# Side-chain replacements in a nanobody directed at a Eubacteriales carrier domain

Target, a carrier domain-containing protein from Eubacteriales (possibly a single domain of it): MEKEQIVTKLTEVIHDVLPELDEVDMHANMVNEYGVNSVSLIRLLVAAESKFDISFTDYELALSDYDSFSDIAAVIAEKLA

Starting nanobody (VHH): QVQLVESGGGLVQAGGSLRLSCGASGTDDRIDYMGWYRQASGKQRELVASIVGDRRIKYADSVKGRFTISRDNAKNTVYLQMNSLKPEDTAVYYCKALRVTSIGIDEYWGQGTQVTVSS

Computed backbone of the complex, before any changes:
Amino acid sequence: MEKEQIVTKLTEVIHDVLPELDEVDMHANMVNEYGVNSVSLIRLLVAAESKFDISFTDYELALSDYDSFSDIAAVIAEKLA
Amino acid sequence: QVQLVESGGGLVQAGGSLRLSCGASGTDDRIDYMGWYRQASGKQRELVASIVGDRRIKYADSVKGRFTISRDNAKNTVYLQMNSLKPEDTAVYYCKALRVTSIGIDEYWGQGTQVTVSS
């Protein structure tokens, strides 16, 4: 999967898991701006595993490791490299 | 245009230390990923250490406990503190950065800085 598609596909996953969100700022704080909690984060990451055909470790599923959706995009890019 | 400039390489005796710096210029935007890779003569380029945001850090097994990655977000600068250096750490060290945009991910590489560890 090309890196150019990661943001587009992650945005699709975000809207699938969090349909109440409209436009998202990839660099905004997910907890503060969008109310993402541990349950929502886990759902998002699991959906991303399917979308990108990747696996997150238990360490990578911790909410404390991510501030913004762009952090998730960077982890996905690293895993697909 | 974003440019990565590495510095801090050089010749050092085994057991010594070096600190590499990589500054990103040409943007005020946040850099989402910064990392260090190395390529020894005749080998494939390999990940040494990376950092996503401020907190997700990864090290190659061969450098754990000896190398420390850190970043200064105010300057878009990443550092690699290399302690207890060994001759097998001899390589060209490259800085890599990823910038997440609204439409994609931009990837940048530095020119590389030579690290030579003598016995």
């Amino acid at each position: 999967m090309e890196k150019e598609q990661i943001v587009t596909k992650l945005t699709e996953v975000i809207h699938d898991v969090l349909p109440e969100l409209d436009e998202v700022d990839m660099h905004a704080n997910m907890v503060n701006e969008y109310g993402v909690n541990s349950v929502s984060l886990i759902r998002l990451l699991v959906a991303a595993e399917s979308k990108f055909d990747i696996s997150f470790t238990d360490y990578e599923l911790a909410l404390s490791d991510y501030d913004s959706f762009s952090d998730i995009a960077a982890v996905i890019a690293e895993k697909l490299a | 245009q974003v440019q990565l400039v590495e510095s801090g390489g050089g010749l050092v005796q085994a057991g010594g230390s070096l600190r590499l710096s990589c500054g990103a210029s040409g943007t005020d935007d946040r850099i989402d990923y910064m990392g260090w890779y190395r390529q020894a003569s005749g080998k494939q380029r390999e990940l040494v250490a990376s950092i996503v945001g401020d907190r997700r850090i990864k090290y190659a097994d061969s450098v754990k406990g000896r190398f420390t990655i850190s970043r200064d977000n105010a300057k878009n600068t990443v550092y690699l503190q290399m302690n207890s250096l060994k001759p097998e750490d001899t390589a060209v060290y490259y800085c890599k950065a990823l910038r997440v945009t609204s439409i994609g991910i931009d990837e940048y590489w530095g020119q590389g800085t030579q690290v030579t560890v003598s016995s």

The site examined comprised the target's N-terminal helix, the loop from Val24 to His27, and the largely helical stretch from Tyr59 to Glu78, which is rich in acidic residues. Numbering is sequential along each chain and follows no antibody scheme.

All structures, and all gains, losses and neutral effects, were computed rather than measured. Headings give replacements in the binder, and each mutant was compared with the parent, the best design up to that point. The starting nanobody could not be placed reliably on the target.

## Tyrosine 33 to lysine, leucine 98 to phenylalanine

With these replacements in CDR1 and CDR3, the binder was predicted to bind worse. Neither mutant nor parent had a dependable binding mode, so no contact could account for the difference.

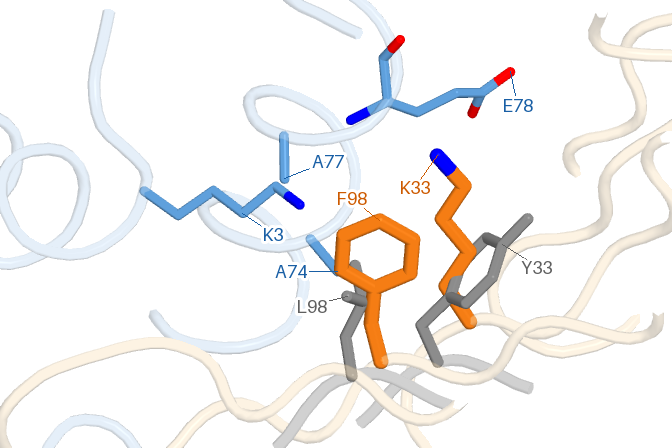
The Lys33 and Phe98 replacements (old side chains gray, new orange) beside target Lys3, Ala74, Ala77 and Glu78 (blue). The close-ups each come from a single predicted structure, whose polar contacts are dashed; a bond that most other predictions lack is treated as absent in the text.

## Aspartate 32 to glycine

The computed affinity of this CDR1 mutant trailed that of the parent. Its placement remained uncertain, and removing the acidic side chain brought no evident benefit.

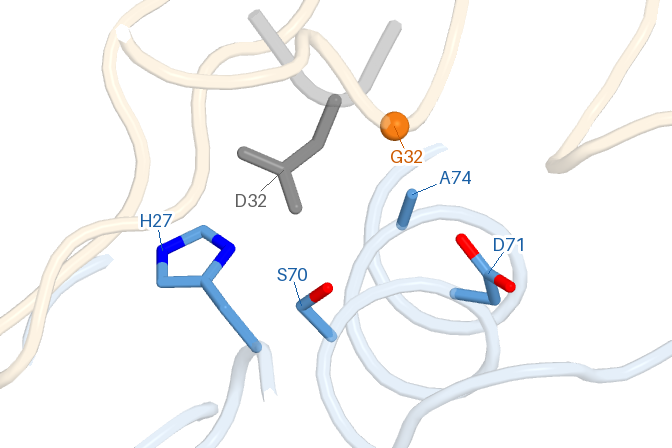
The Gly32 replacement beside target His27, Ser70 and Asp71.

## Valine 100 to leucine, threonine 101 to aspartate

This CDR3 mutant was modelled as a compromised binder. Added bulk and negative charge left the binding mode unresolved, with no interface to interpret.

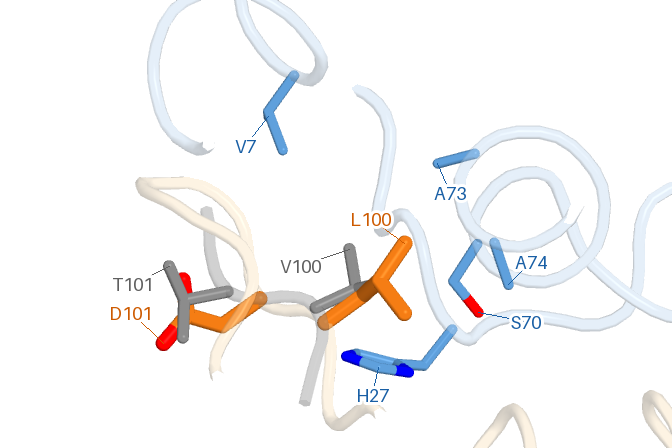
The Leu100 and Asp101 replacements beside target Val7, His27 and Ser70.

## Arginine 56 to leucine

With this CDR2 replacement, predicted binding ended up far better, and the mutant became the parent. A well-defined complex appeared, in which binder Leu56 lay against target Asp65 and Tyr66. A compact hydrophobic side chain probably suited the tyrosine ring better than a long, charged one that is costly to bury.

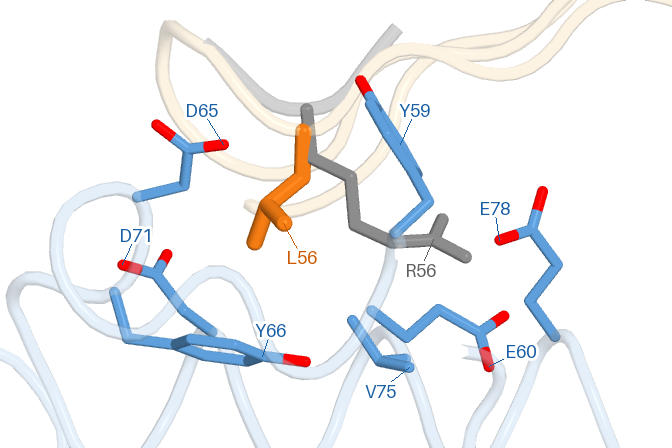
The Leu56 replacement beside target Tyr59, Asp65, Tyr66 and Val75.

## Leucine 56 to glycine, leucine 98 to proline

The expected affinity of this mutant fell far below the parent's, and the defined binding mode was lost. Glycine removed the side chain resting on target Asp65 and Tyr66. Binder Leu98 had only grazed target Ala74 and Ala77, but proline could have distorted CDR3, so either replacement may have been responsible.

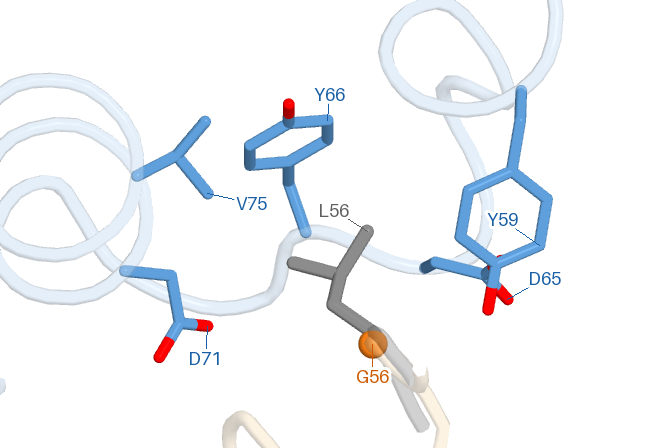
The Gly56 replacement, laid onto the parent's pose, beside target Asp65 and Tyr66.

## Tyrosine 33 to lysine, serine 50 to tyrosine

This mutant behaved as a severely compromised binder in the predictions and could no longer be positioned reliably. Both original residues had engaged target Glu78, binder Tyr33 by packing and Ser50 by a hydrogen bond. Lysine offered a complementary charge, but losing the ring at 33 or crowding position 50 may have outweighed it.

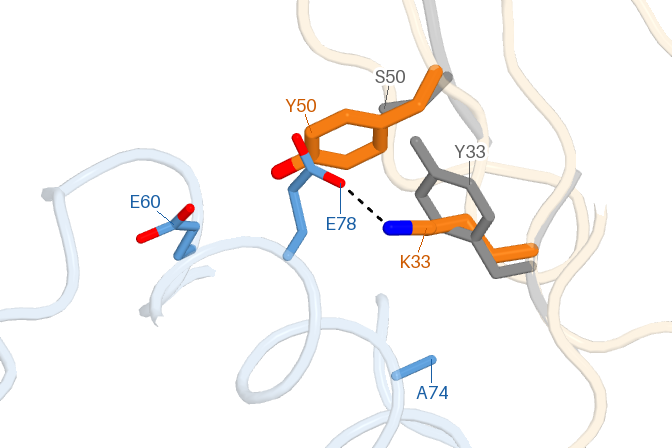
The Lys33 and Tyr50 replacements beside target Glu60, Ala74 and Glu78.

## Arginine 55 to lysine, leucine 56 to phenylalanine

With this CDR2 pair, the binder was computed to bind worse. Binder Phe56 extended its packing to target Tyr59, Glu60 and Val75. However, Lys55 lacked the arginine's salt bridges to target Asp65 and Asp67 and its hydrogen bond to the Ser64 backbone, while binder Val52 left target Asp71. The broader packing apparently did not repay these losses.

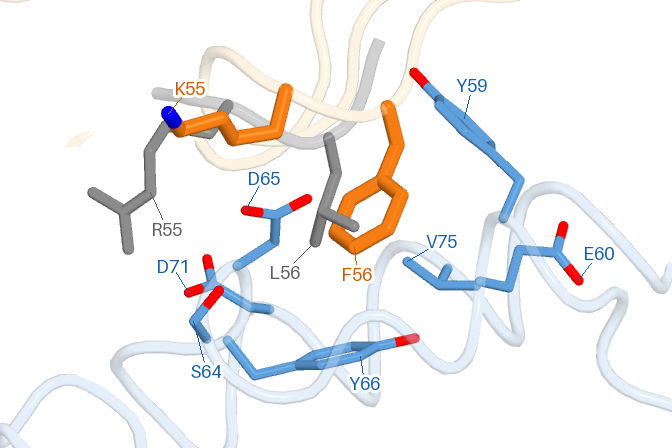
The Lys55 and Phe56 replacements beside target Tyr59, Ser64, Asp65 and Tyr66.

## Aspartate 32 to histidine, leucine 56 to phenylalanine

The predicted affinity conferred by this pair trailed the parent's by a wide margin, and no trustworthy complex remained. Binder Asp32 had hydrogen-bonded to target His27 and Ser70. Since Phe56 had allowed a defined complex in the preceding mutant, the bulkier histidine was a plausible cause, although it was not tested alone.

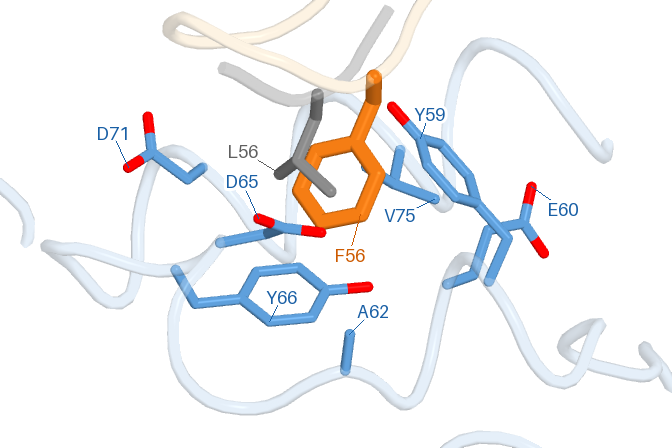
The Phe56 replacement beside target Tyr59, Asp65, Tyr66 and Val75.

## Aspartate 32 to threonine, aspartate 54 to arginine

This mutant was modelled as an improved binder and became the parent. Binder Thr32 gave up the hydrogen bond to target His27, kept that to Ser70, and packed against Ser70 and Ala74. Binder Arg30 gained a bond to the target's His27 backbone.

In CDR2, binder Asp54 had sat near the like charge of target Asp67. Arg54 instead formed a salt bridge with it and bonded to the target's Ser64 backbone, taking over both roles from binder Arg55. Relieved repulsion and added packing could each have helped.

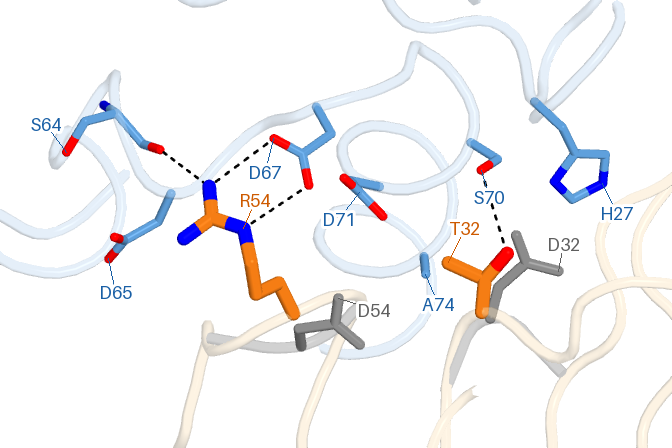
The Thr32 and Arg54 replacements beside target Ser64, Asp67, Ser70 and Ala74.

## Arginine 55 to valine

After this replacement, predicted binding ended up worse. Valine still touched target Asp65 but could not form the salt bridge, and binder Arg30 lost its bond to the target's His27 backbone. Charge pairing at 55 therefore seemed useful even with Arg54 alongside.

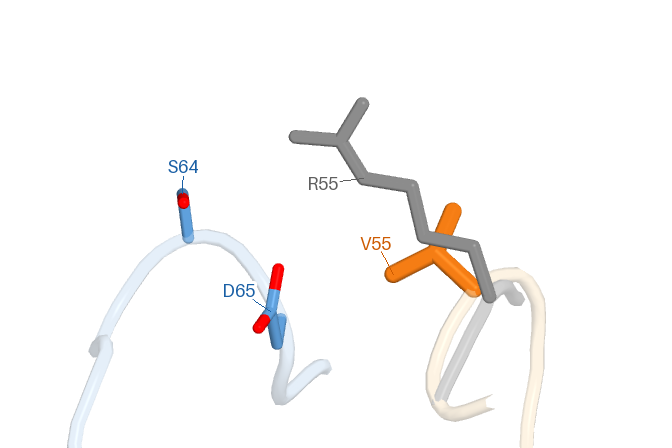
The Val55 replacement beside target Ser64 and Asp65.

## Threonine 32 to valine, isoleucine 105 to threonine

The computed affinity of this mutant was far below that of the parent. Valine resembled threonine in shape but had no hydroxyl to bond with target Ser70. In CDR3, binder Ile105 had packed against target Ile6 and Ala73, whereas Thr105 merely brushed Lys3 and Val7. A polar and a hydrophobic anchor were thus weakened together, and their shares could not be separated.

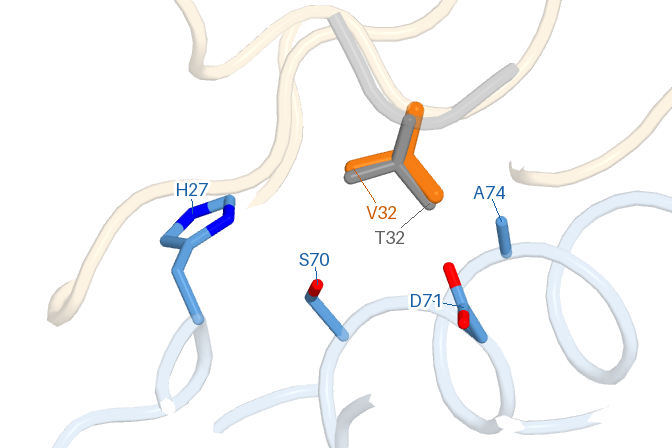
The Val32 replacement beside target Ser70, Asp71 and Ala74.

## Tyrosine 33 to phenylalanine, glycine 53 to proline

This mutant was predicted to be a much poorer binder. Locally, little changed: binder Phe33 still lay against target Glu78, and Pro53, like glycine, scarcely reached target Asp71. Elsewhere, the hydrogen bonds from binder Thr32 to target Ser70 and from binder Ser50 to target Glu78 disappeared, although binder Tyr37 gained one to Glu78. Proline may have reshaped CDR2, but the missing tyrosine hydroxyl could also have contributed.

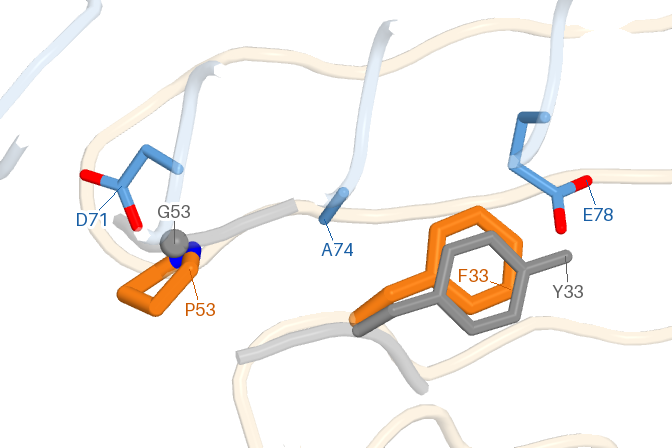
The Phe33 and Pro53 replacements beside target Asp71, Ala74 and Glu78.

## Serine 102 to asparagine, glycine 104 to alanine

With this CDR3 pair, the binder was expected to bind better, and both replacements were carried forward. Binder Ser102 had only skimmed target Val7 and Met26, whereas the longer Asn102 packed against Met26 and hydrogen-bonded to its backbone. Ala104 remained marginal to target Val7 but may have stiffened the loop. Binder Glu107 gained packing against target Lys3, while binder Arg30 lost its bond to the target's His27 backbone.

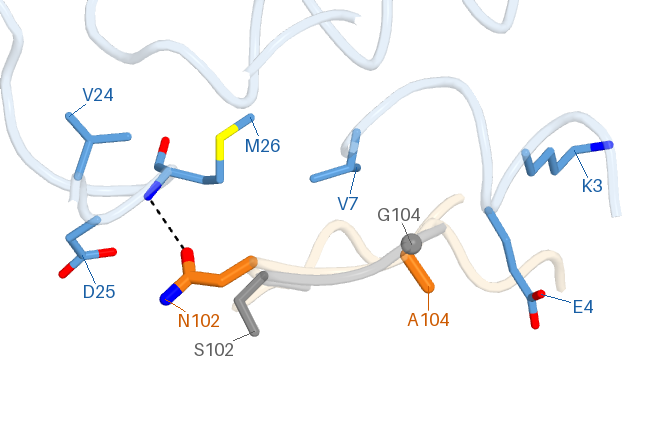
The Asn102 and Ala104 replacements beside target Val7, Asp25 and Met26.

## Leucine 56 to tryptophan

The modelled affinity conferred by tryptophan trailed that of the parent. The indole left target Asp65, kept Tyr66, reached Val75 and Glu78, and hydrogen-bonded to Glu60. Binder Tyr33 and Lys96 gained polar contacts with target Glu78, but binder Ser50 lost its bond there, as did Thr32 with target Ser70. The large ring probably displaced the binder from a better fit.

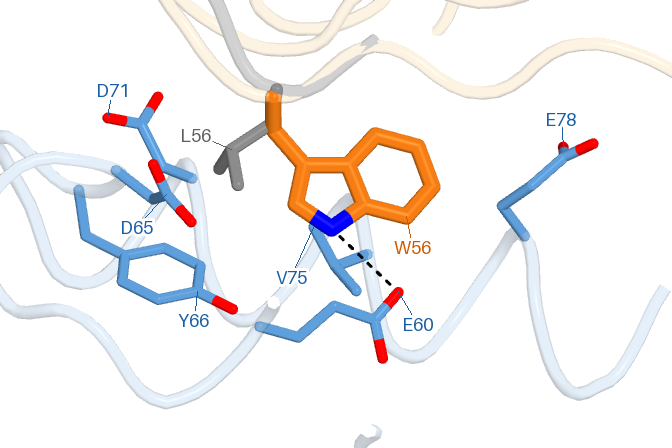
The Trp56 replacement beside target Glu60, Tyr66, Val75 and Glu78.

## Isoleucine 103 to glycine

This CDR3 mutant behaved as a weaker binder in the predictions. Both residues made only glancing contact with target Glu4, Val7 and Thr8, so the contacts did not explain the decline. Greater loop flexibility was one possibility.

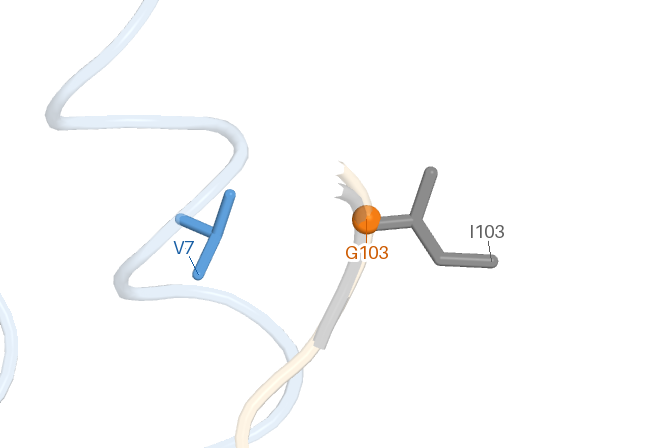
The Gly103 replacement beside target Val7.

## Threonine 32 to phenylalanine, leucine 98 to glutamine

With these replacements, predicted binding ended up far worse, and the binder's placement became uncertain. Phenylalanine could not supply the hydrogen bond to target Ser70 and was probably too large for the space by Ala74. Glutamine also put a polar group where leucine had lightly touched target Ala74 and Ala77.

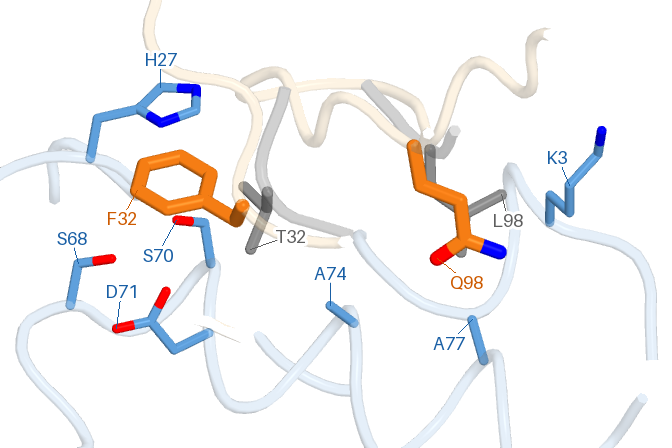
The Phe32 and Gln98 replacements beside target Ser70, Ala74 and Ala77.

## Isoleucine 105 to methionine, glutamate 107 to isoleucine

The expected affinity of this mutant fell short of the parent's. Binder Met105 kept target Lys3, Ile6 and Ala73 but exchanged Val7 for Ala77. Binder Ile107 still lay against target Lys3, without glutamate's salt bridge. The lost charge pair was a plausible cost, though the more flexible methionine may also have fitted less well.

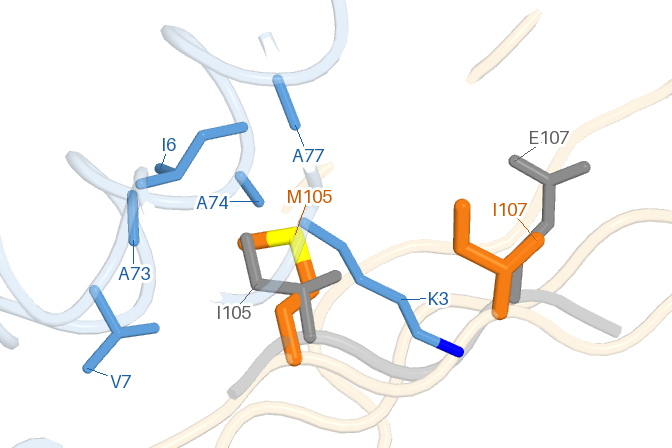
The Met105 and Ile107 replacements beside target Lys3, Ile6, Val7 and Ala73.

## Threonine 32 to aspartate, valine 100 to alanine

This mutant was modelled as a greatly compromised binder. Binder Asp32 kept the hydrogen bond to target Ser70 but lost Ala74 and brought a like charge near Asp71. Binder Ala100 retained valine's contacts with target His27 and Ser70. Despite new polar contacts elsewhere, binder Ser50 and Val52 released target Glu78 and Ala74, respectively. Repulsion at 32 was a likely factor, but the smaller side chain at 100 could not be excluded.

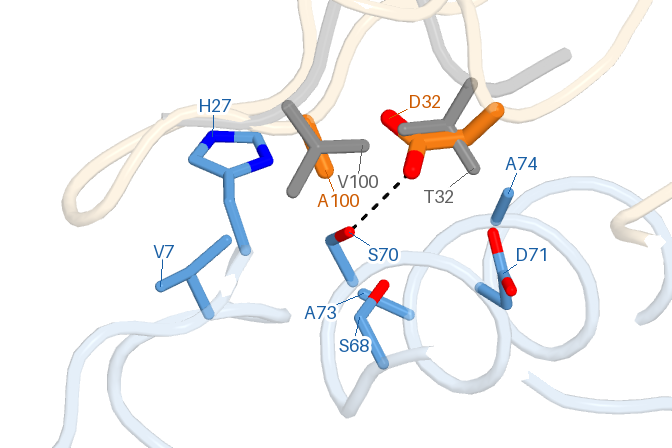
The Asp32 and Ala100 replacements beside target His27, Ser70, Asp71 and Ala74.

## Alanine 104 to serine

With serine here, the binder was predicted to bind about as well as before, and the parent was kept. Either residue only grazed target Val7. Binder Ile105 and Glu107 lost packing against target Lys3 at no evident cost, suggesting that this packing was peripheral.

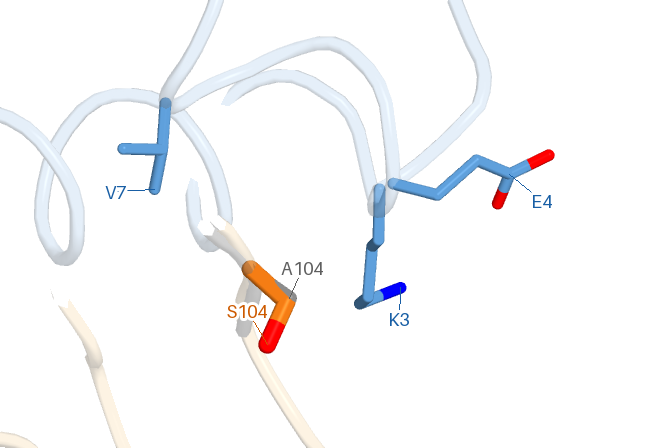
The Ser104 replacement beside target Lys3, Glu4 and Val7.

## Final design and the target's preferences

The best design overall carried Thr32, Arg54, Leu56, Asn102 and Ala104. It had a confidently modelled interface and was predicted to bind far better than the starting nanobody.

Final sequence: QVQLVESGGGLVQAGGSLRLSCGASGTDDRITYMGWYRQASGKQRELVASIVGRRLIKYADSVKGRFTISRDNAKNTVYLQMNSLKPEDTAVYYCKALRVTNIAIDEYWGQGTQVTVSS

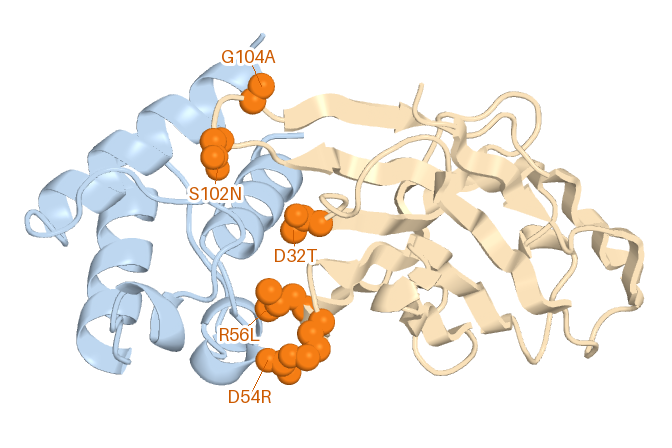
The final complex, with the target pale blue, the binder pale orange and side chains differing from the start as orange spheres.

In CDR2, the predictions favored a medium-sized hydrophobic residue at binder position 56, against target Asp65 and Tyr66; leucine there was the only replacement shown to help on its own. Beside it, they favored arginines at 54 and 55, paired with target Asp67 and Asp65. Binder Val52 covered target Asp71, Ala74 and Val75, and Ser50 joined CDR1 Tyr33 in holding target Glu78.

Position 32 was best served by a small, neutral, hydroxyl-bearing residue that bonded to target Ser70 and packed against Ala74. In CDR3, the preferred arrangement had Val100 and Asn102 bonding to the target's Met26–His27 loop, a branched hydrophobe at 105 against target Ile6, Val7 and Ala73, and an acid at 107 opposite target Lys3. Position 104 accepted alanine or serine.

The predictions argued against tryptophan at 56, valine at 55 and glycine at 103. With less certainty, because these were changed in pairs, they also disfavored acids near target Asp67 and Asp71, rings at 32 or 50, phenylalanine at 56 and proline at 53 or 98. Additional contacts were generally not favored when they came at the expense of established hydrogen bonds and salt bridges.